The target is a bacterial antibiotic biosynthesis monooxygenase.

Target sequence: MIERQWKGTAHLSEADRYVAHLLEETFPQLKKIPGFSKATILRRETPAGVEFQVVTVWESLEAVKKFAGEGYDEAVVPEVVREMMVDYDETVVHYEIVREVHHA

Starting nanobody, numbered sequentially along the chain: QVQLQESGGGLVQAGGSLKLSCTASGLNSNFNYLGWFRQIARKKREFVASISWDGSETNYLDSVKGRFIISRDDAKNTLYLQMNSLKPEDTAVYYCAALRGNLDPLRAKPYNYWGQGTQVTVSS

Predicted structure:
């Protein structure tokens, strides 16, 4: 399992709009890609705006490539999303998930 | 850095033809689709046509099928829209756009880069 992480800081006034974009536009389309597992939207307020960490989990790096291509370390950022952001990462980080521990 | 620039817009009589061009820089095979959208006044950008990077898939708005032809010249880094049998309702600002990632090419919101637009006006 591969965890893909991207970070961006939205303008305060755009934070709800960005969450709506992910839920209504981005994630519905990711669900159609074989090997997509789940997504998590994390947020915190900072002096610069609302910082988001968008986390997606994939069965493999090959599944990530079905979304992002061979340049999978480059962020996939729509223009409408860039308009919402004060700043954002142009690259993404990928981790191997070694273990998950859940409370029963 | 991706840059897109449209040209070829203008005034044409109903039944006439125009060919739009979009010159692009910074594109590569990580872009799954290139597309044309149009905007009438304060309305949302409407999908017109899309083409996959390798040219194997094309999509058209139903009202332009058979009249508009999207094509791509990889050697010139240029996207085209041949518009035939133009109608007054085709009057709009036309935008070219590039989509990175395997997302829906018929929707405007996933597109990463846009041109500035070119005006097409079709008179009765």
């Amino acid at each position: 399992m591969i965890e893909r992480q991207w970070k961006g800081t939205a303008h305060l006034s755009e934070a709800d709009r960005y969450v709506a974009h992910l839920l209504e536009e981005t994630f519905p389309q990711l669900k159609k890609i074989p090997g997509f597992s789940k997504a998590t939207i994390l947020r915190r307020e900072t002096p610069a705006g609302v910082e988001f960490q968008v986390v997606t989990v994939w069965e493999s790096l090959e599944a990530v490539k079905k979304f992002a291509g061979e340049g999978y370390d480059e962020a996939v950022v729509p223009e409408v999303v860039r308009e919402m952001m004060v700043d954002y990462d142009e690259t993404v980080v990928h981790y191997e998930i070694v273990r998950e521990v859940h409370h029963a | 850095q991706v840059q897109l620039q449209e040209s070829g817009g203008g005034l044409v009589q109903a039944g006439g033809s125009l060919k739009l061009s979009c010159t692009a820089s910074g594109l590569n095979s990580n872009f799954n689709y290139l597309g044309w959208f149009r905007q009438i006044a304060r309305k949302k950008r409407e999908f017109v046509a899309s083409i996959s990077w390798d040219g194997s898939e094309t999509n058209y708005l139903d009202s332009v099928k058979g009249r508009f032809i999207i094509s791509r010249d990889d050697a010139k880094n240029t996207l085209y829209l041949q518009m035939n049998s133009l109608k007054p309702e085709d009057t709009a600002v036309y935008y070219c756009a590039a989509l990175r990632g395997n997302l829906d090419p018929l929707r405007a919101k996933p597109y990463n880069y846009w041109g500035q637009g070119t005006q097409v006006t079709v008179s009765s």

The structures and binding effects described here are model predictions, and experiments might show something different.

What happens when the nanobody's CDR3 loop takes R100K and L103F together? R100 forms a salt bridge with target E74, rests against E74 and V76, and hydrogen-bonds to the G71 backbone. L103 lies against target Q29 and F67. The pair is predicted to impair binding severely. The model finds no reliable bound arrangement, so the loss cannot be traced to either substitution.

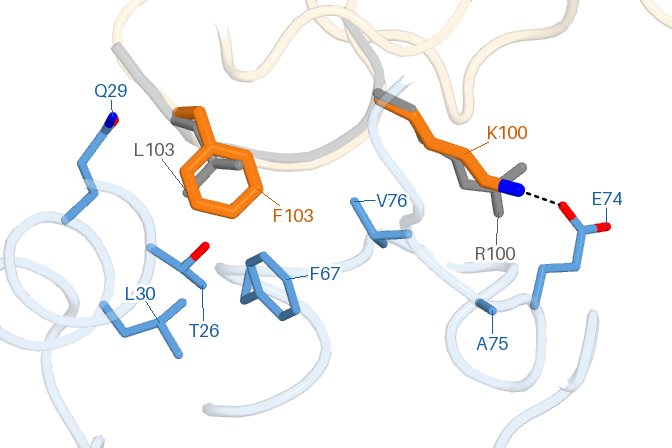
R100K and L103F near target Q29, F67, E74 and V76, with old side chains in gray, new ones in orange and target residues in blue. These views use one predicted model apiece and draw its polar contacts as dashes; the text follows the consensus of the predictions, so the two can differ.

How does R100K fare alone? It keeps the positive charge that pairs with target E74. Predicted affinity decreases sharply. Lysine retains the salt bridge and contact with E74 but loses G71 and V76. Charge is probably only part of the job, since arginine's broad, flat tip can donate hydrogen bonds in several directions.

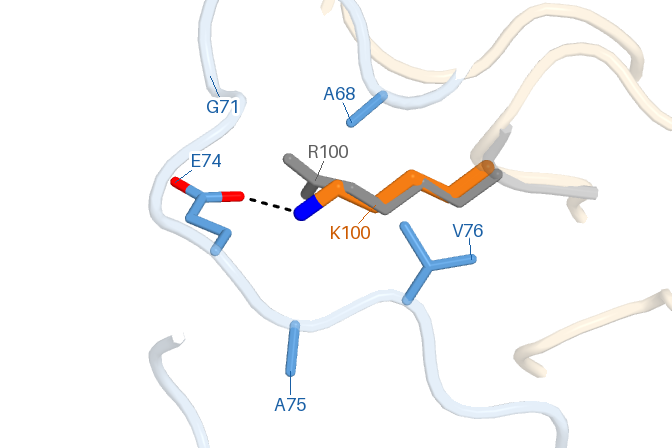
R100K beside target G71, E74 and V76.

What if R100K is joined by N112R? N112, also in CDR3, touches target V77 and P78 and hydrogen-bonds to the V77 backbone, while its own backbone bonds to E79 and R82. This variant ranks far lower. Its placement is uncertain, and R100K alone could account for the drop.

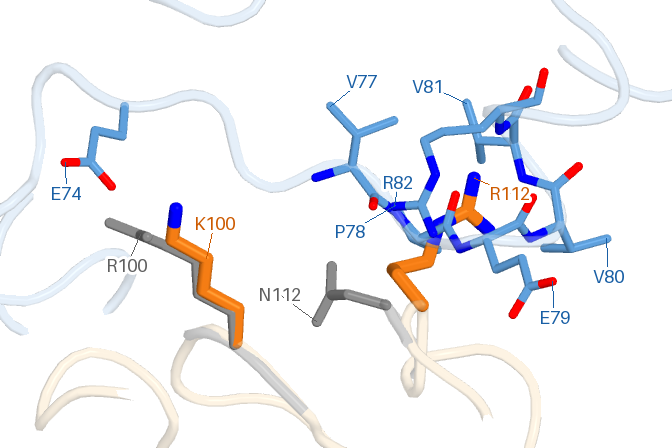
N112R and R100K with target E74, V77, E79 and R82.

What do the neighboring substitutions Y111N and N112T do? Both original residues make backbone-to-backbone hydrogen bonds with target E79. The combination is computed to be strongly unfavorable. No dependable complex emerges. Side chains influence backbone shape, so either substitution might disturb this pairing.

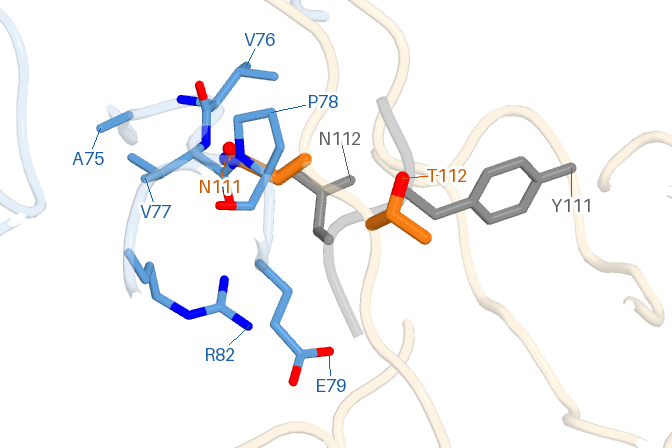
N112T and Y111N near target V77, P78 and E79.

How does the loop respond to R100T with L103V? These shorten the residue that reaches target E74 and the one lying against Q29 and F67. The modelled interface deteriorates badly. The binding position is unresolved, although threonine cannot form arginine's salt bridge and valine has less reach than leucine.

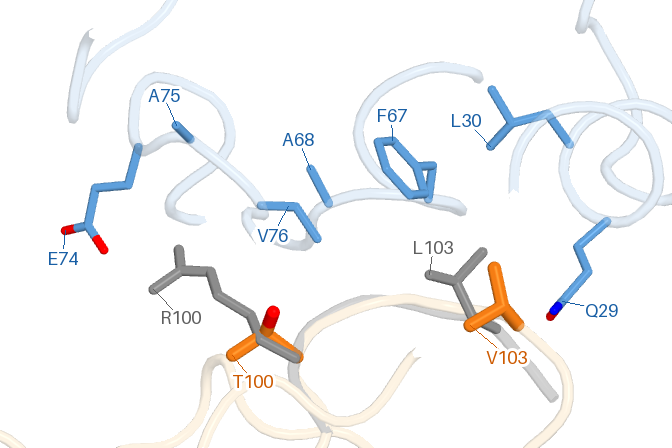
R100T and L103V with target Q29, F67, E74 and V76.

What about N112S alone? It puts a smaller polar residue where asparagine meets target V77, P78, E79 and R82. Predicted affinity increases greatly, and this variant becomes the working design. Serine keeps only the backbone hydrogen bond to R82. Meanwhile, the nanobody's R100 gains a bond to the target's A68 backbone and gives up close packing with E74, keeping the salt bridge. The smaller side chain may let the loop settle more comfortably, despite its own lost contacts.

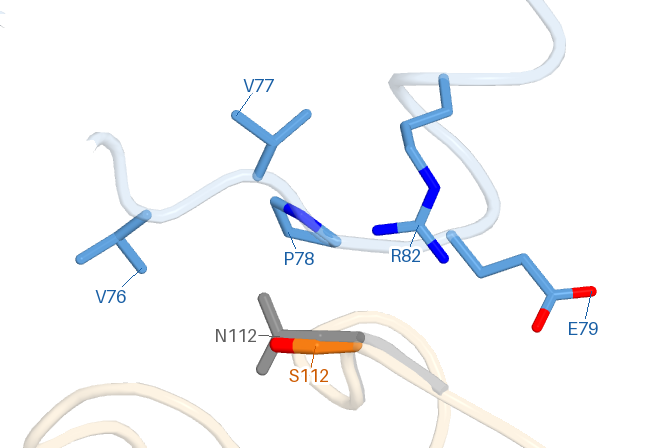
N112S beside target V77, P78, E79 and R82.

What follows from reversing a CDR3 charge with R107E? In the working design, R107 forms a salt bridge with E25 on a target helix. The variant ranks lower. Glutamate makes no lasting contact, as expected for an acid facing another acid. The nanobody's K109 takes up a salt bridge with E25, which may cushion the loss.

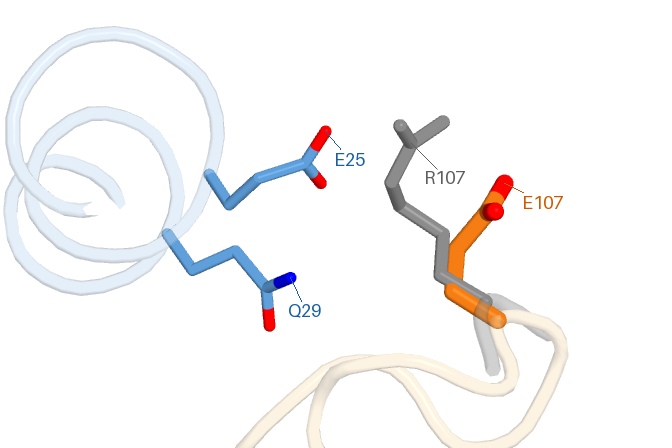
R107E near target E25 and Q29.

How does Y113W compare with the working design? Y113, at the end of CDR3, lies against target R82. The substitution is predicted to impair binding greatly. The model cannot place this variant with confidence. Both rings can generally stack with arginine, so tryptophan's greater bulk or the missing hydroxyl may be responsible.

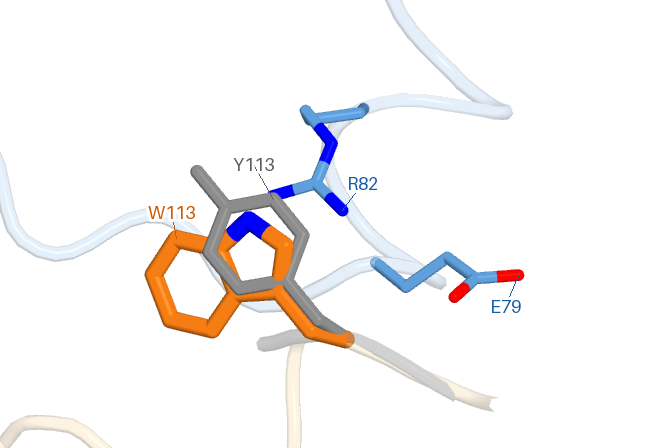
Y113W with target E79 and R82.

What is the effect of Y111A? The nanobody's Y111 bonds to target E79 through its backbone, which alanine shares. The substitution is computed to be highly unfavorable. No trustworthy complex results, and the contacts do not explain why. The ring may support the shape of CDR3 itself.

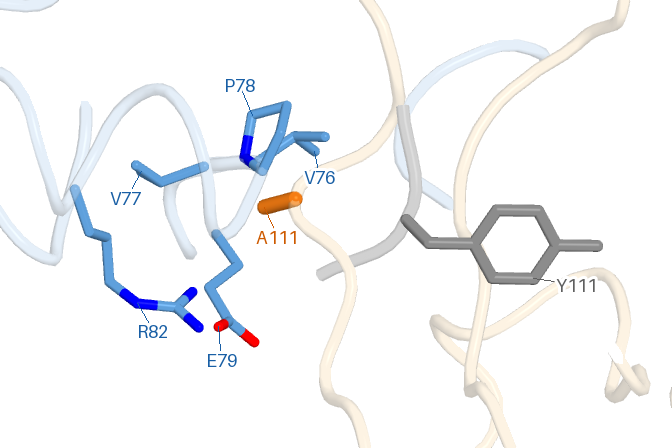
Y111A near target P78 and E79.

What happens with R100N and Y113R? R100 now engages target A68, G71, E74 and V76, while Y113 rests on R82. Predicted affinity decreases steeply. The arrangement is uncertain, but there are two plausible costs: asparagine removes a salt bridge, and the new arginine would bring positive charge close to target R82.

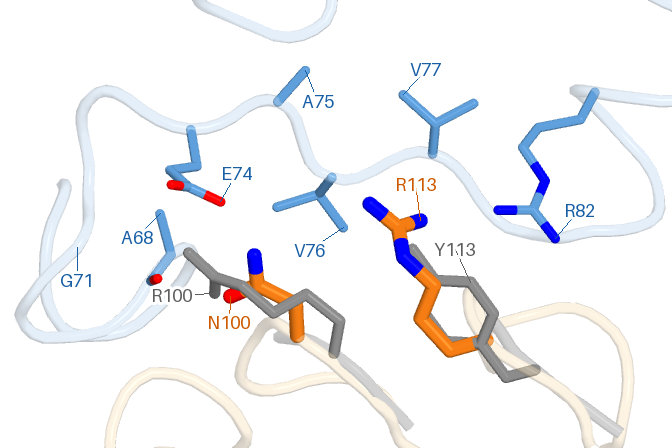
R100N and Y113R with target A68, G71, E74 and R82.

How does L103V do by itself? It trims one carbon from the side chain touching target Q29 and F67. The modelled interface deteriorates markedly. There is no settled bound structure to inspect. Valine is shorter and branches nearer the backbone, so it may fail to fill the space that leucine occupies.

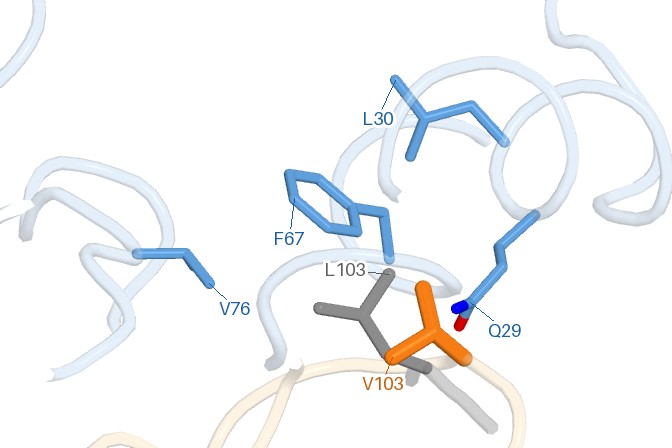
L103V beside target Q29 and F67.

What does R100K do alongside K109V? R100 holds the target's E74 region, and K109, further along CDR3, lies against target E25. The variant ranks far below the working design. Its position on the target is unclear. Because R100K was already costly alone, this says little about valine at 109.

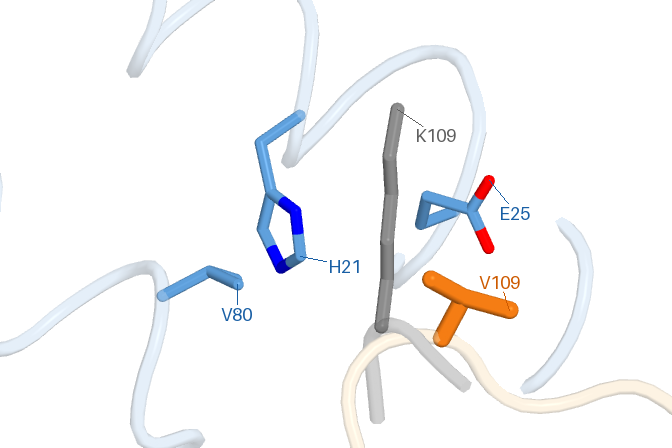
K109V near target H21, E25 and V80.

And if K109V is paired with P110L? K109 contacts target E25, while the adjacent P110 only grazes E25, Q29 and P78. The pair is predicted to improve binding and joins N112S in the working design. V109 sits against target H21 and E25, and L110 against E25 and Q29. These nonpolar side chains probably cover the helix face more fully, since even polar residues offer carbon surfaces. Neither substitution is tested alone, so the credit belongs to the pair.

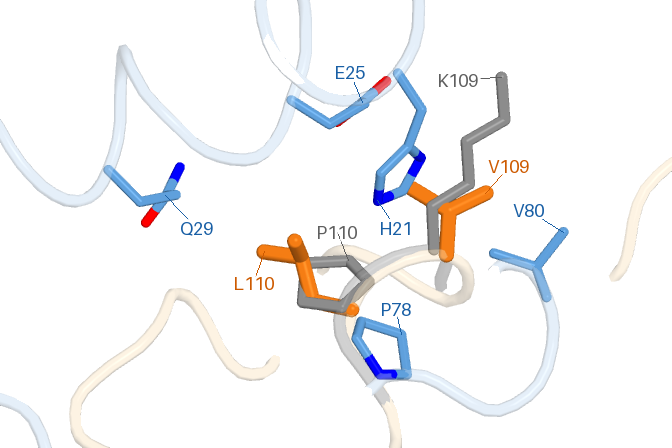
K109V and P110L with target H21, E25 and Q29.

What does one more carbon, through V109L, bring? The nanobody's V109 touches target H21 and E25. Predicted affinity is essentially unchanged, and valine stays. Leucine keeps E25 and trades H21 for V80, suggesting that this position has room for either nonpolar shape.

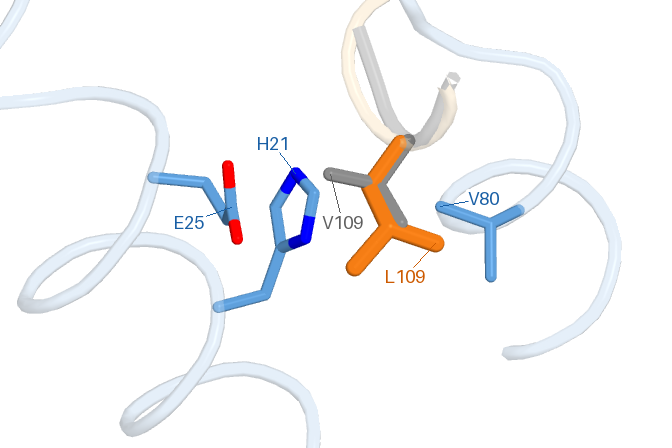
V109L beside target H21, E25 and V80.

How do N30L and L110R fare together? N30, in the nanobody's CDR1, hydrogen-bonds to the backbone of target E70 and G71, and L110 rests on E25 and Q29. The combination is computed to be very unfavorable. It yields no reliable complex. Leucine's side chain cannot form hydrogen bonds, and arginine may fit poorly at 110, but the effects cannot be separated.

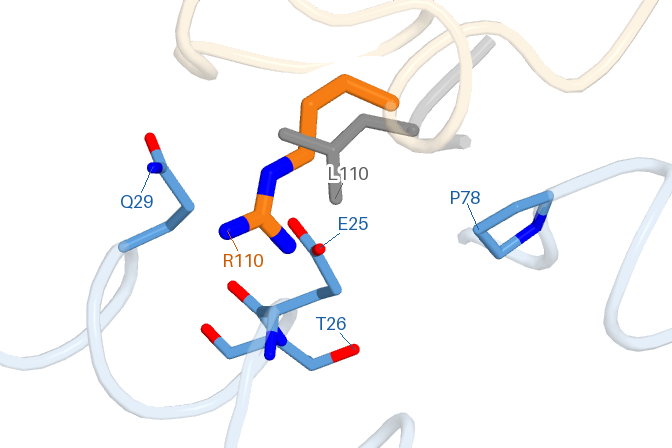
L110R near target E25 and Q29.

What comes of R107N with L110V? R107 supplies the salt bridge to target E25, and L110 covers E25 and Q29. The modelled interface deteriorates substantially. N107 still hydrogen-bonds to E25, but without a charge, and V110 only brushes Q29 and P78. Loosening two holds on the same helix probably explains the drop.

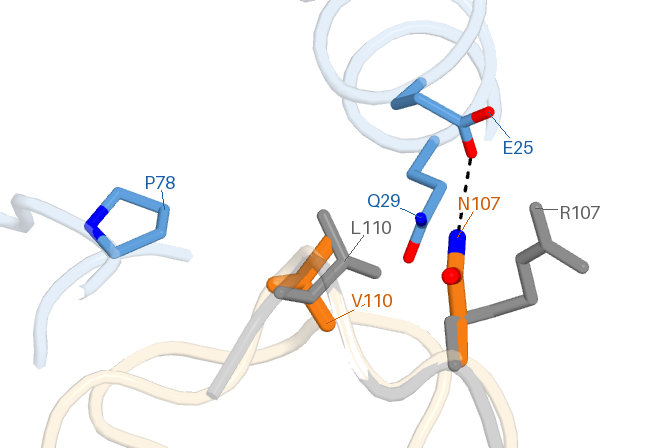
L110V and R107N with target E25, Q29 and P78.

What if the loop takes L103S and S112D? L103 contacts target Q29 and F67, while the backbone of S112 bonds to R82. These substitutions are predicted to impair binding heavily. The model gives no firm placement. Serine would remove most of the nonpolar surface facing F67, though the aspartate may also contribute.

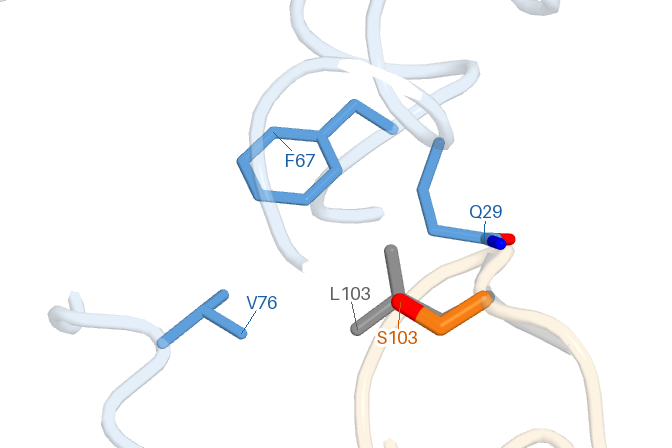
L103S near target Q29 and F67.

How do two glutamines, R100Q and D104Q, compare? R100 bridges to target E74 and also contacts A68, G71 and V76. D104, in CDR3, bonds through its backbone to target Q29. The variant ranks lower. Q100 keeps V76 and bonds to the A75 backbone, but loses the salt bridge and both earlier backbone partners. Q104 keeps its bond and also leans on Q29, while the nanobody's N30 moves into closer contact with target G71. These gains apparently fall short of replacing arginine.

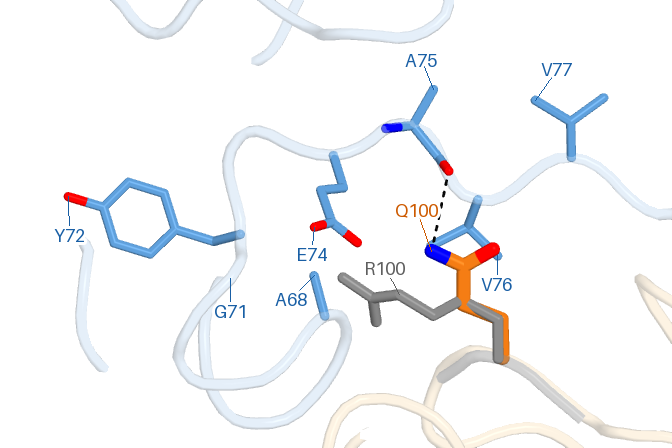
R100Q with target A68, G71, E74, A75 and V76.

What does S112D do alone? It places an acid at the position whose backbone bonds to target R82. Predicted affinity decreases sharply. Aspartate keeps that bond and adds one to the V77 backbone, but forms no salt bridge with R82. Elsewhere, the nanobody's R100 regains close contact with target E74 but loses its bonds to A68 and G71, and N30 loses its bond to E70. A side chain larger than serine may shift the nanobody at the expense of these more distant contacts.

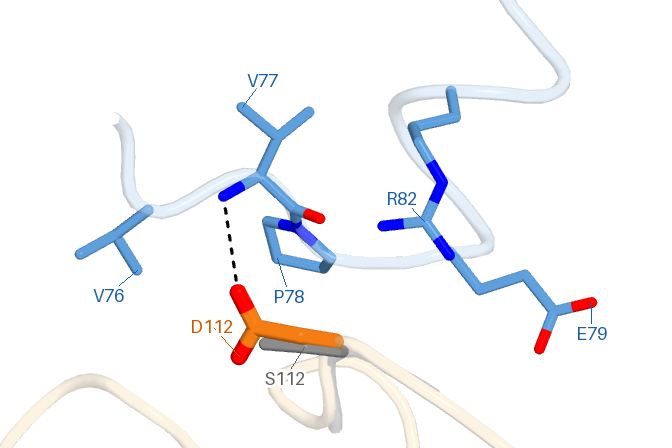
S112D beside target V77, E79 and R82.

The best design overall carries K109V, P110L and N112S. It ranks far above the starting nanobody, and its interface is predicted with confidence.

Final sequence: QVQLQESGGGLVQAGGSLKLSCTASGLNSNFNYLGWFRQIARKKREFVASISWDGSETNYLDSVKGRFIISRDDAKNTLYLQMNSLKPEDTAVYYCAALRGNLDPLRAVLYSYWGQGTQVTVSS

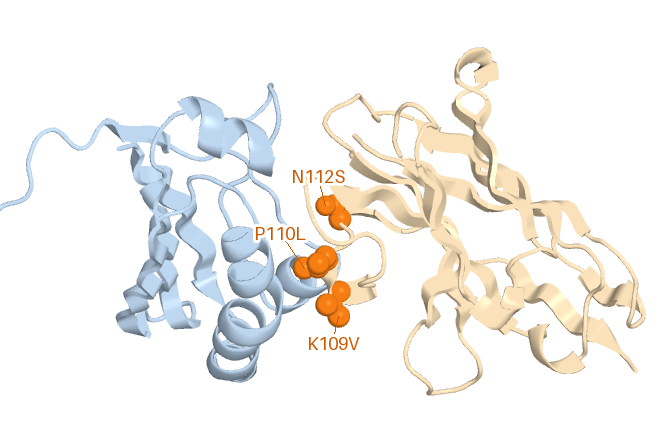
The whole final complex, with the target in pale blue, the nanobody in pale orange and the side chains that differ from the start as orange spheres.

Against this target, the predictions favor an interface carried mostly by CDR3. Arginine at 100 pairs with target E74, touches V76 and bonds to the A68 and G71 backbone. Every variant replacing it ranks lower, including lysine alone. Along the target's helices, the preferred residues are leucine at 103 for Q29 and F67, arginine at 107 for E25, and a nonpolar pair over H21, E25 and Q29: valine or leucine at 109 with leucine at 110. Near target E79 and R82, the model prefers a small serine at 112 between tyrosines at 111 and 113. The nanobody's N30, N102, D104 and framework W114 add hydrogen bonds, though none is varied alone.

The predictions argue against shortening 103 to valine, an acid at 107 or 112, alanine at 111 and tryptophan at 113. They also caution against judging a residue only by its own contacts, since the largest computed gain comes from a smaller side chain that touches less of the target.